A tryptophan just ahead of a pair of cysteines was the landmark of this site, on a thioredoxin-like protein from Bacteroidota. The binder was a 90-residue minibinder. All structures and binding effects described here were computed, and none were measured.

Target sequence: MKFIFLLFISFLTPPAIWSGNFNETAKIAKSSNKLILINFSGSDWCGPCIRLKNEIFVTEVFEKFASENLLLVRADFPRQKKNKLPEAQVKLNETLAERYNNDGKFPFTLLVNSEGKILKTWDGLPKENAAQFVKQLEALSQKK

Starting binder: DRESLKNPLFVWRQYQRIAEWLEENGYEEEADELEDNVLELQSMEEIARFLISRTKSPEARRRLEEALEAYKRAENQEEFSRAMKRIFPV

Predicted structure:
């Protein structure tokens, strides 16, 4: 019974935690020596953004890698009233877009270091599947 | 430049203004129809033409037609944003 219970727990990958606050995340990145993955999304109107979430970001291979090796920031720009974000969060998202997504592309994803230096960008839906995407992140994490 | 008017973040900002104006001025049907079609309406021209085709309000139609004409004339985001603030005050 205890052995079976432990095996069941070991198969559960907790969902990845996406922060809405880049500046606080960058402080954590400095102290933990981790890279930051930033994703700009239109979660309720952007078809390729919805595909990216479903095909990469919610997968077990991505969630396991991210939980151990990355900090995650999402800047979402929903259109629907039921998904409206607090004004403080909208301001954070727009400020981050002024810095990293001045062209206003969706989806747009970047890997940055703790100082905010861009290591790689993905414009639109990545060509890679989840496993290939994670392999890119692994390689870039070794170059820090 | 005019290509920047198609920028999805810029469109998102203009969408917020139109949606808020519709809600504040009692155009709940138009606001609901706009919200039901967010996946299909990706540009300011598409948004304006859609709402023009659906509204029964002469005032809303006039403002939306003015926005579409401003979209056709604007040379950049600043110029169009100024027109949108005048047409849809929120």
């Amino acid at each position: 019974m205890k052995f079976i219970f432990l095996l069941f727990i070991s198969f559960l990958t907790p969902p990845a935690i996406w922060s809405g606050n880049f500046n606080e995340t960058a402080k954590i990145a400095k102290s933990s020596n981790k890279l930051i993955l930033i994703n700009f999304s239109g979660s309720d109107w952007c078809g390729p953004c919805i595909r990216l979430k479903n095909e990469i970001f919610v997968t077990e291979v991505f969630e396991k890698f991210a939980s151990e090796n990355l900090l995650l920031v999402r800047a979402d720009f929903p259109r629907q009233k039921k998904n409206k974000l607090p004004e403080a969060q909208v301001k954070l998202n727009e400020t981050l877009a002024e810095r990293y997504n001045n062209d206003g592309k969706f989806p747009f994803t970047l890997l940055v270091n703790s100082e905010g230096k861009i290591l790689k960008t993905w414009d639109g839906l990545p060509k890679e599947n989840a496993a290939q995407f994670v392999k890119q992140l692994e390689a870039l994490s070794q170059k820090k | 430049d005019r290509e920047s008017l198609k920028n999805p973040l810029f469109v998102w900002r203009q969408y917020q203004r139109i949606a808020e104006w519709l809600e504040e001025n009692g155009y709940e049907e138009e606001a609901d129809e706009l919200e039901d079609n967010v996946l299909e309406l990706q540009s300011m021209e598409e948004i304006a033409r859609f709402l023009i085709s659906r509204t029964k309000s002469p005032e809303a139609r006039r403002r939306l037609e003015e926005a579409l004409e401003a979209y056709k004339r604007a040379e950049n985001q600043e110029e169009f944003s100024r027109a949108m603030k005048r047409i849809f005050p929120v």

That tryptophan, Trp45, lay in one of three target loops at the site; the others ran from Phe77 to Gln80 and from Asn101 to Phe106. The target's Lys81 and Glu94 offered charges from helices. The binder met this surface with its second and third helices and adjoining loops. Each candidate was built on the current lead, initially the starting design, and compared with it.

The takeaway for Leu41→Tyr was that predicted binding deteriorated sharply. Leu41, in a binder loop, had hydrogen-bonded through its backbone to the target's Arg79. With tyrosine, the complex could not be modelled with confidence. Tyrosine has the same backbone, so the old contact did not explain the loss, though the larger ring may have disturbed the loop.

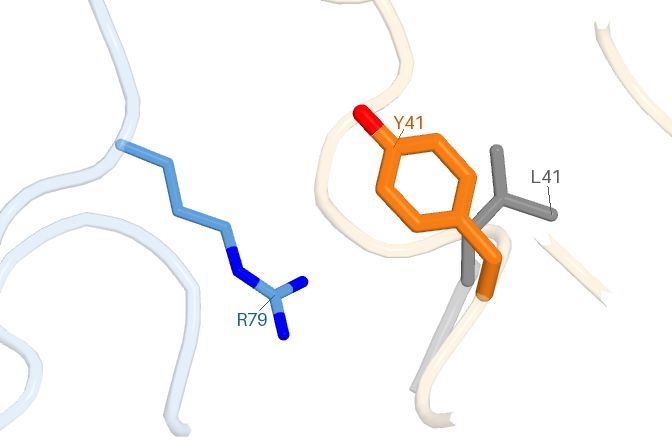
Leu41→Tyr near the target's Arg79, with the old side chain in gray, the new one in orange and target residues in blue. Here and below, any dashes link polar atoms that lie close in one sampled model; a bond that most other predictions lack is treated as absent in the text.

Scoring Gln42→Ser suggested much poorer binding. In the same loop, Gln42 had made a hydrogen bond to the backbone of the target's Trp45. Serine, probably too short to span that gap, held no lasting contact. Binder Leu9 also lost its hold on the target's Gly104, and the mutation was dropped.

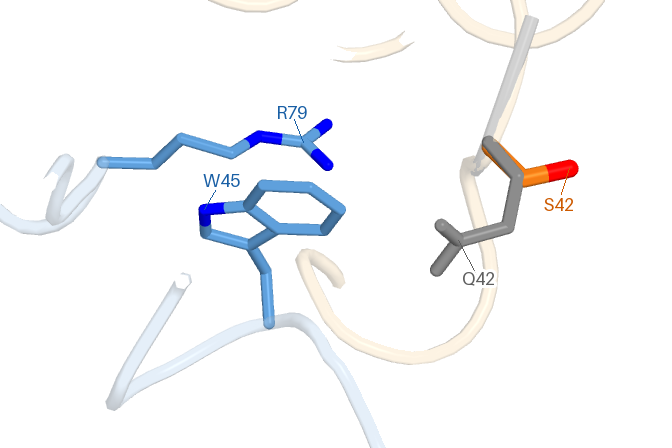
Gln42→Ser with the target's Trp45 and Arg79.

With Glu23→Arg in the binder's second helix, binding was predicted to stay about the same. Glutamate had formed a salt bridge with the target's Lys81, whereas arginine lay against that lysine despite their like charges. Tolerance of a charge reversal implied that the bridge contributed little. The current lead kept Glu23.

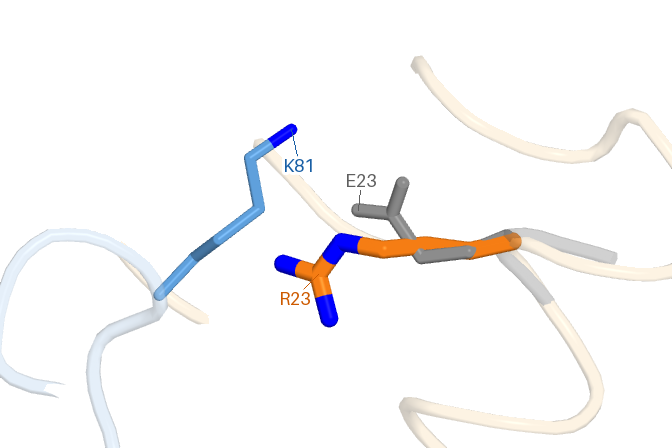
Glu23→Arg beside the target's Lys81.

Glu35→His gave a far worse binder in the prediction. From the third helix, Glu35 had rested on the target's Gln80 and hydrogen-bonded to the backbone of Lys81. Histidine still touched both but lost the bond to Lys81, perhaps because a carboxylate accepts a backbone NH more readily. Binder Glu23 also lost its salt bridge, and Leu9 its backbone bond to the target's Gly104. Glutamate stayed.

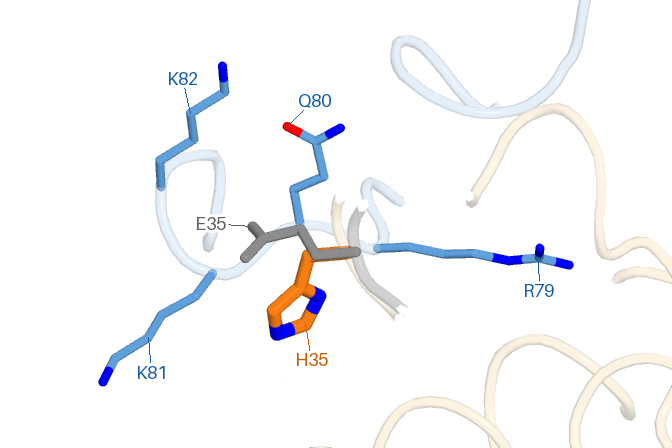
Glu35→His with the target's Arg79, Gln80, Lys81 and Lys82.

For Trp12→Ala, the upshot was a steep fall in predicted binding. This second-helix tryptophan had packed against the target's Phe77 and made hydrogen bonding contact with the backbone at Phe77 and Pro78. Alanine offers neither a broad ring nor a side-chain donor, and no reliable pose emerged. Trp12 looked like an anchor and was retained.

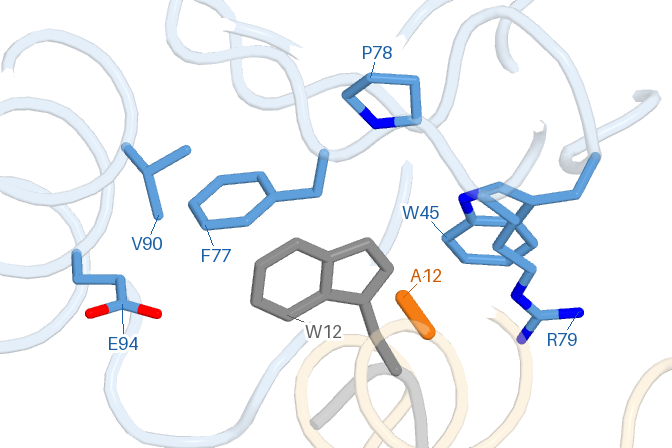
Trp12→Ala with the target's Trp45, Phe77, Pro78, Arg79, Val90 and Glu94.

Modelling Val38→Ser pointed to better binding. Valine, in the third helix, had been nestled among the target's Trp45, Arg79 and Gln80. Serine gave up that packing, kept the backbone bond to Arg79 and added a hydrogen bond to the backbone of the target's Asp44. A small polar side chain seemed to suit this meeting point of two loops. The candidate became the current lead.

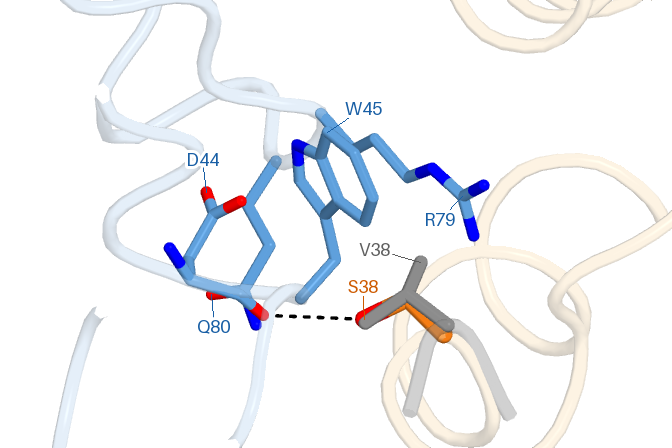
Val38→Ser among the target's Asp44, Trp45, Arg79 and Gln80.

Once Ser38→Met was introduced, binding was expected to weaken greatly. Methionine leaned on the target's Asp44, Arg79 and Gln80 but lacked serine's hydrogen bond to Asp44, and binder Gln42 lost its bond to the target's Trp45. The added bulk may have displaced neighbouring contacts, and serine was kept.

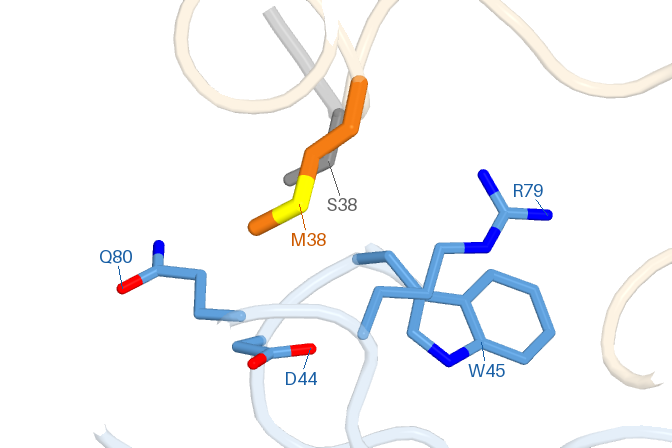
Ser38→Met among the target's Asp44, Trp45, Arg79 and Gln80.

Trp12→Arg came out as a worse binder in the model. Arginine preserved the hydrogen bonding to the target's Phe77 and Pro78 and still touched Phe77, but it exchanged tryptophan's contact with Trp45 for one with Arg79. Binder Leu9 lost its bond to the target's Gly104, and binder Arg13 its salt bridge to Glu94. A long donor apparently replaced only part of what the indole supplied, so Trp12 remained.

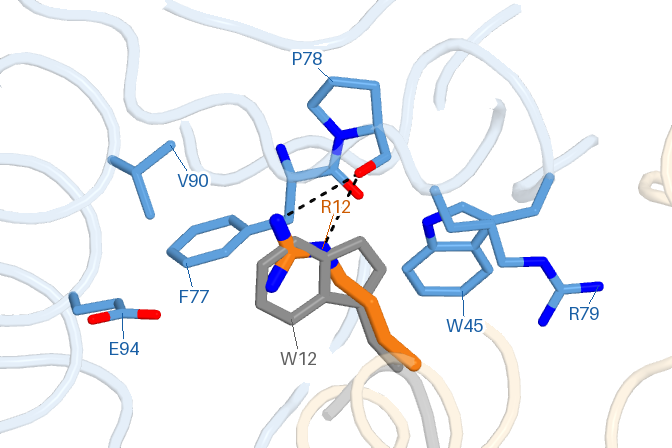
Trp12→Arg with the target's Trp45, Phe77, Pro78, Arg79, Val90 and Glu94.

The verdict on Arg13→Phe was that computed binding declined. Arginine had reached from the second helix to form a salt bridge with the target's Glu94, and phenylalanine merely rested against that residue. A nonpolar ring may have been a poor neighbour for a carboxylate that prefers water or a polar partner. The mutation was not kept.

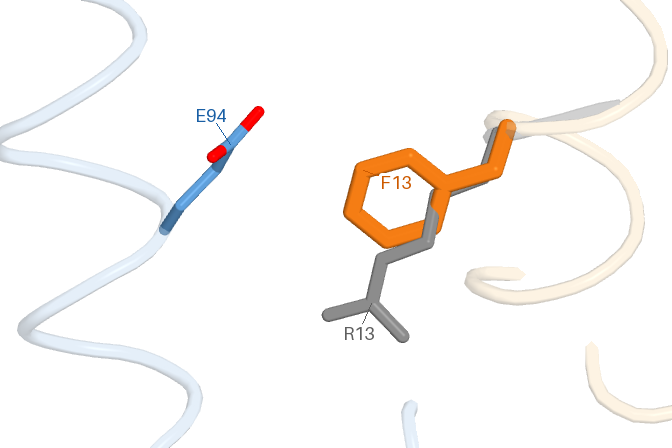
Arg13→Phe beside the target's Glu94.

Evaluating Ser38→Pro suggested poorer binding. Proline packed against the target's Trp45 but made neither of serine's hydrogen bonds, to Asp44 and Arg79, and the backbone bond from binder Leu9 to the target's Gly104 disappeared. Proline has no hydroxyl and can strain a helix, either of which could have contributed. The current lead stood.

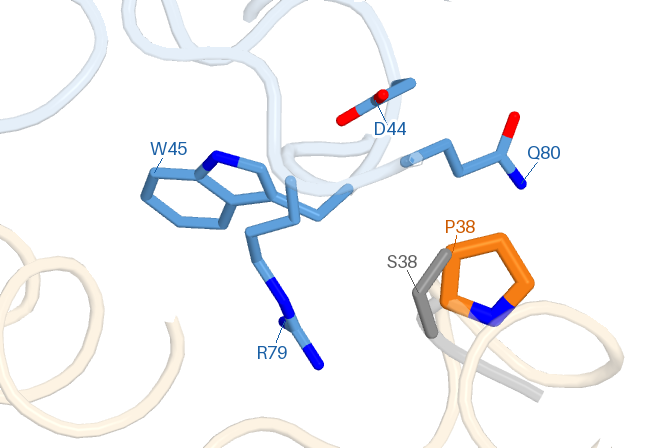
Ser38→Pro among the target's Asp44, Trp45, Arg79 and Gln80.

Putting Ser38→Leu into the binder was predicted to weaken binding. Leucine restored the packing that valine had made on the target's Trp45, Arg79 and Gln80, at the cost of both hydrogen bonds. Extra hydrophobic contact did not seem to pay here, and serine stayed.

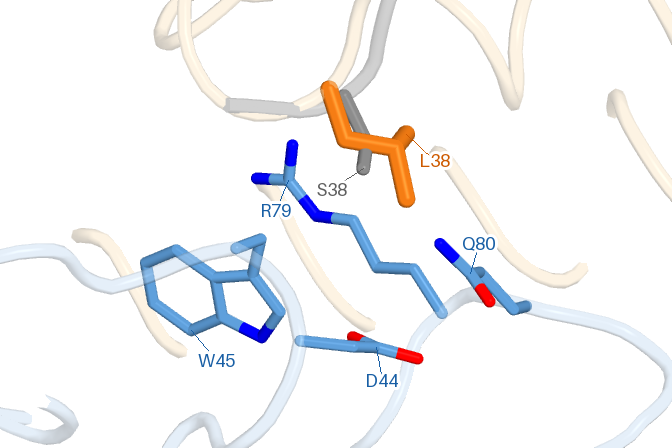
Ser38→Leu among the target's Asp44, Trp45, Arg79 and Gln80.

Ala31→Leu made a better binder by prediction. Neither residue at this third-helix position had a persistent contact with the target, so the contacts did not explain the gain; leucine may have adjusted the binder's own packing. Binder Ser38 now lay against the target's Trp45 and no longer bonded to Asp44, which suggested that this bond was dispensable. The mutation joined Ser38 in the current lead.

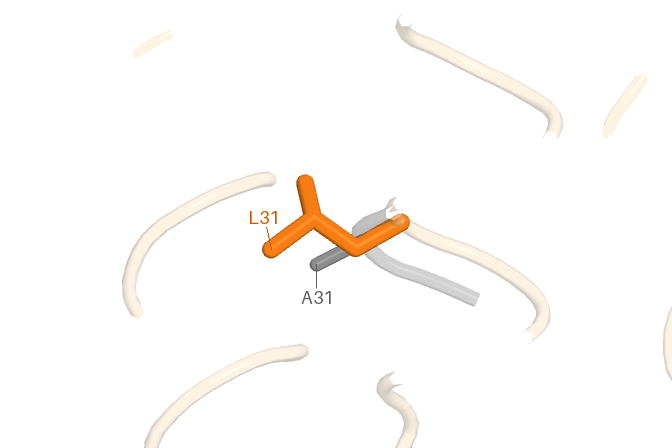
Ala31→Leu, with no target residue close enough to be drawn.

For Leu9→Arg together with Leu39→Lys, the result was a large drop in predicted binding. Leu9, early in the second helix, had packed on the target's Phe77, Gly104 and Phe106. Arginine kept those contacts and added Ala97, a salt bridge to Glu94 and a hydrogen bond to the Asn101 backbone, but lost the backbone bond to Gly104. In the third helix, Lys39 lay on the target's Trp45 as leucine had, while binder Pro8 and Ser38 both came away from that ring. Thinner coverage of Trp45 may have mattered, but neither mutation could be singled out, and both were dropped.

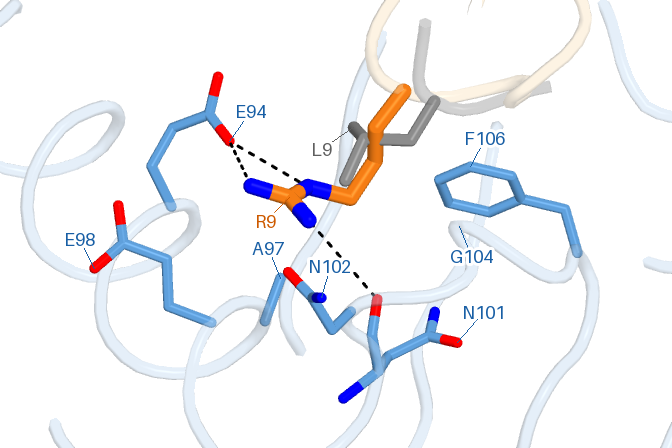
Leu9→Arg with the target's Glu94, Ala97, Glu98, Asn101, Asn102, Gly104 and Phe106.

Assessing Leu9→Val indicated much poorer predicted binding. Of leucine's partners on the target, valine retained only Phe106, losing Phe77 and Gly104, and binder Pro8 slipped off the target's Trp45. Valine is shorter and branches close to the backbone, so the position probably needed more reach. Leucine stayed.

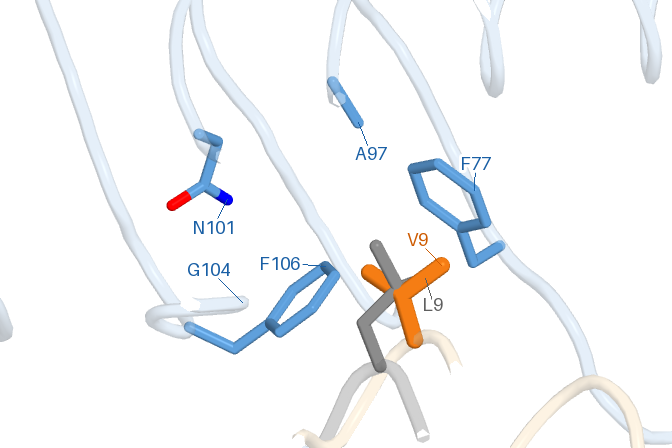
Leu9→Val with the target's Phe77, Ala97, Asn101, Gly104 and Phe106.

With Pro8→Lys and Gln16→Met both in the second helix, binding was expected to improve. Lysine kept proline's packing on the target's Trp45 and Phe106 and took over the backbone bond to Gly104 from binder Leu9; unlike proline, it has a backbone NH to donate. Methionine settled against the target's Arg79, which glutamine had only grazed, and binder Asn7 gained a hydrogen bond to the target's Asn102 backbone. The credit could not be divided, and both mutations entered the current lead.

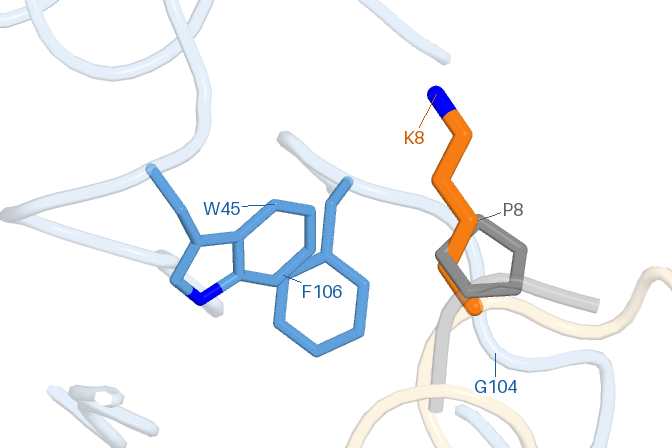
Pro8→Lys with the target's Trp45, Gly104 and Phe106.

Arg13→Thr brought no real change in predicted binding. Threonine gave up the salt bridge to the target's Glu94 and made no stable contact in its place. The bridge therefore looked optional, and phenylalanine's earlier penalty may have come from the ring itself, although that test used a different lead. Arg13 was left in place.

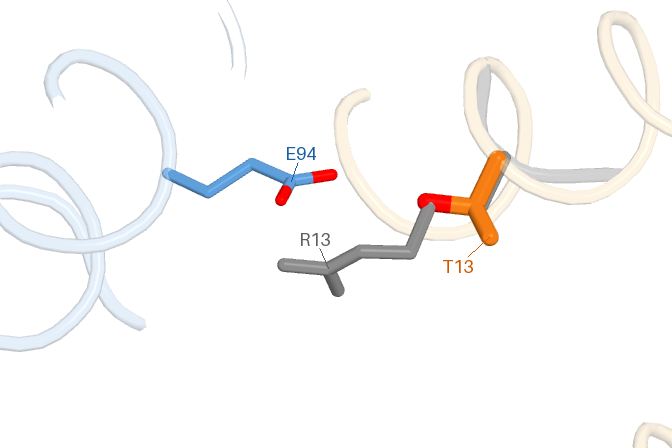
Arg13→Thr near the target's Glu94.

The finding for Leu9→Arg on its own was that modelled binding held steady. Arginine kept leucine's contact with the target's Phe77, traded Phe106 for Ala97 and formed a salt bridge with Glu94. Its long aliphatic stem probably supplied the reach that valine lacked. This cast suspicion on Lys39 in the earlier pair, but the lead had since changed at neighbouring position 8, leaving the question open. Leu9 was retained.

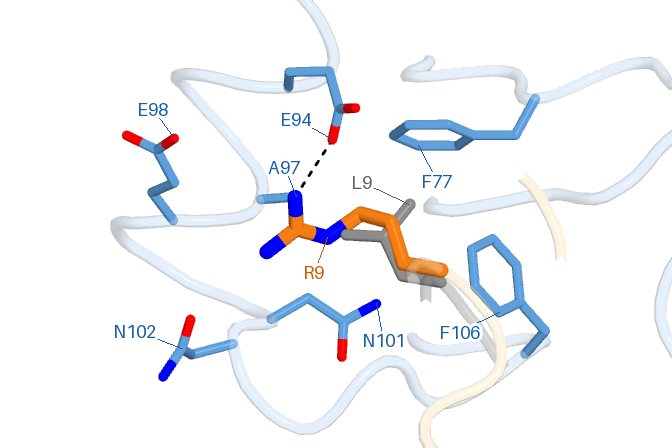
Leu9→Arg with the target's Phe77, Glu94, Ala97, Glu98, Asn101, Asn102 and Phe106.

Scoring Tyr15→Asp with Ser38→Tyr suggested far poorer binding. Tyr15, in the second helix, had lain against the target's Arg79, and Ser38 against Trp45. The double mutant had no dependable pose. Removing one ring and crowding position 38 with another were both plausible causes, and neither mutation was carried forward.

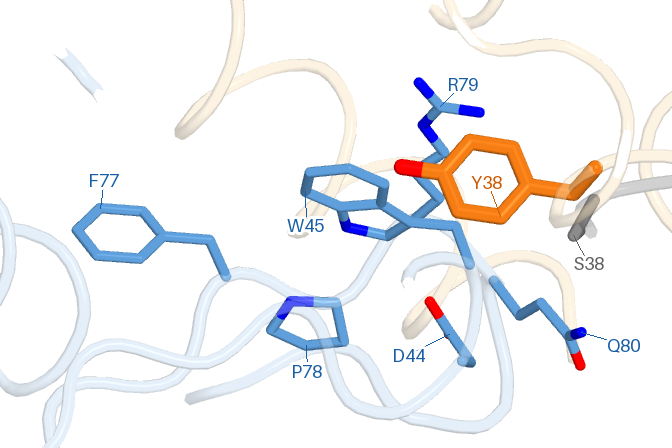
Ser38→Tyr laid onto the earlier design's pose, with the target's Asp44, Trp45, Phe77, Pro78, Arg79 and Gln80.

The best design overall carried Pro8→Lys, Gln16→Met, Ala31→Leu and Val38→Ser. It was predicted to bind far better than the starting design, and its interface was modelled with confidence.

Final binder: DRESLKNKLFVWRQYMRIAEWLEENGYEEELDELEDNSLELQSMEEIARFLISRTKSPEARRRLEEALEAYKRAENQEEFSRAMKRIFPV

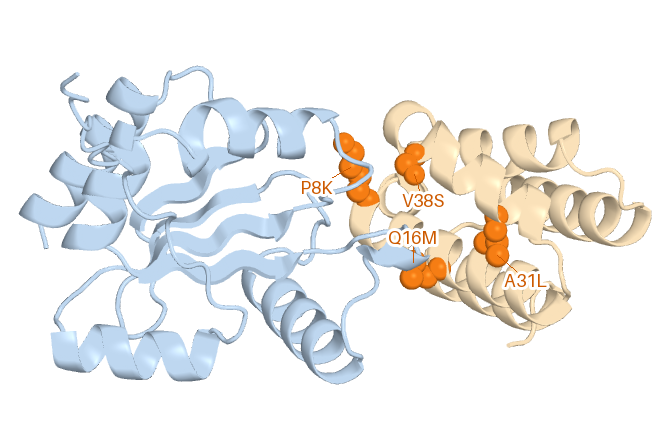
The whole final complex, with the target in pale blue, the binder in pale orange and the side chains that differ from the start as orange spheres.

The predictions favored a binder that covered the target's aromatic residues and hydrogen-bonded to its loop backbones. Binder position 12 did best with tryptophan against the target's Phe77, and position 9 needed enough length to reach the same ring, as leucine and arginine did. Glutamate at 35 and glutamine at 42 were preferred for bonding to the backbones of the target's Lys81 and Trp45. Position 38 favored small, polar serine, and leucine was preferred at 41 and, away from the interface, at 31. Binder Lys8 and Met16 were supported as a pair, the first on the target's Trp45 and Phe106 and the second on Arg79. Binder Tyr15 and Leu39 were never changed alone, so keeping them was the cautious choice.

The salt bridges from binder positions 13 and 23 appeared expendable, and a new one from position 9 brought no predicted gain. The changes to avoid, by these predictions, were shortening the side chain at 9, 12 or 42, placing bulk or proline at 38, and putting phenylalanine at 13, histidine at 35 or tyrosine at 41.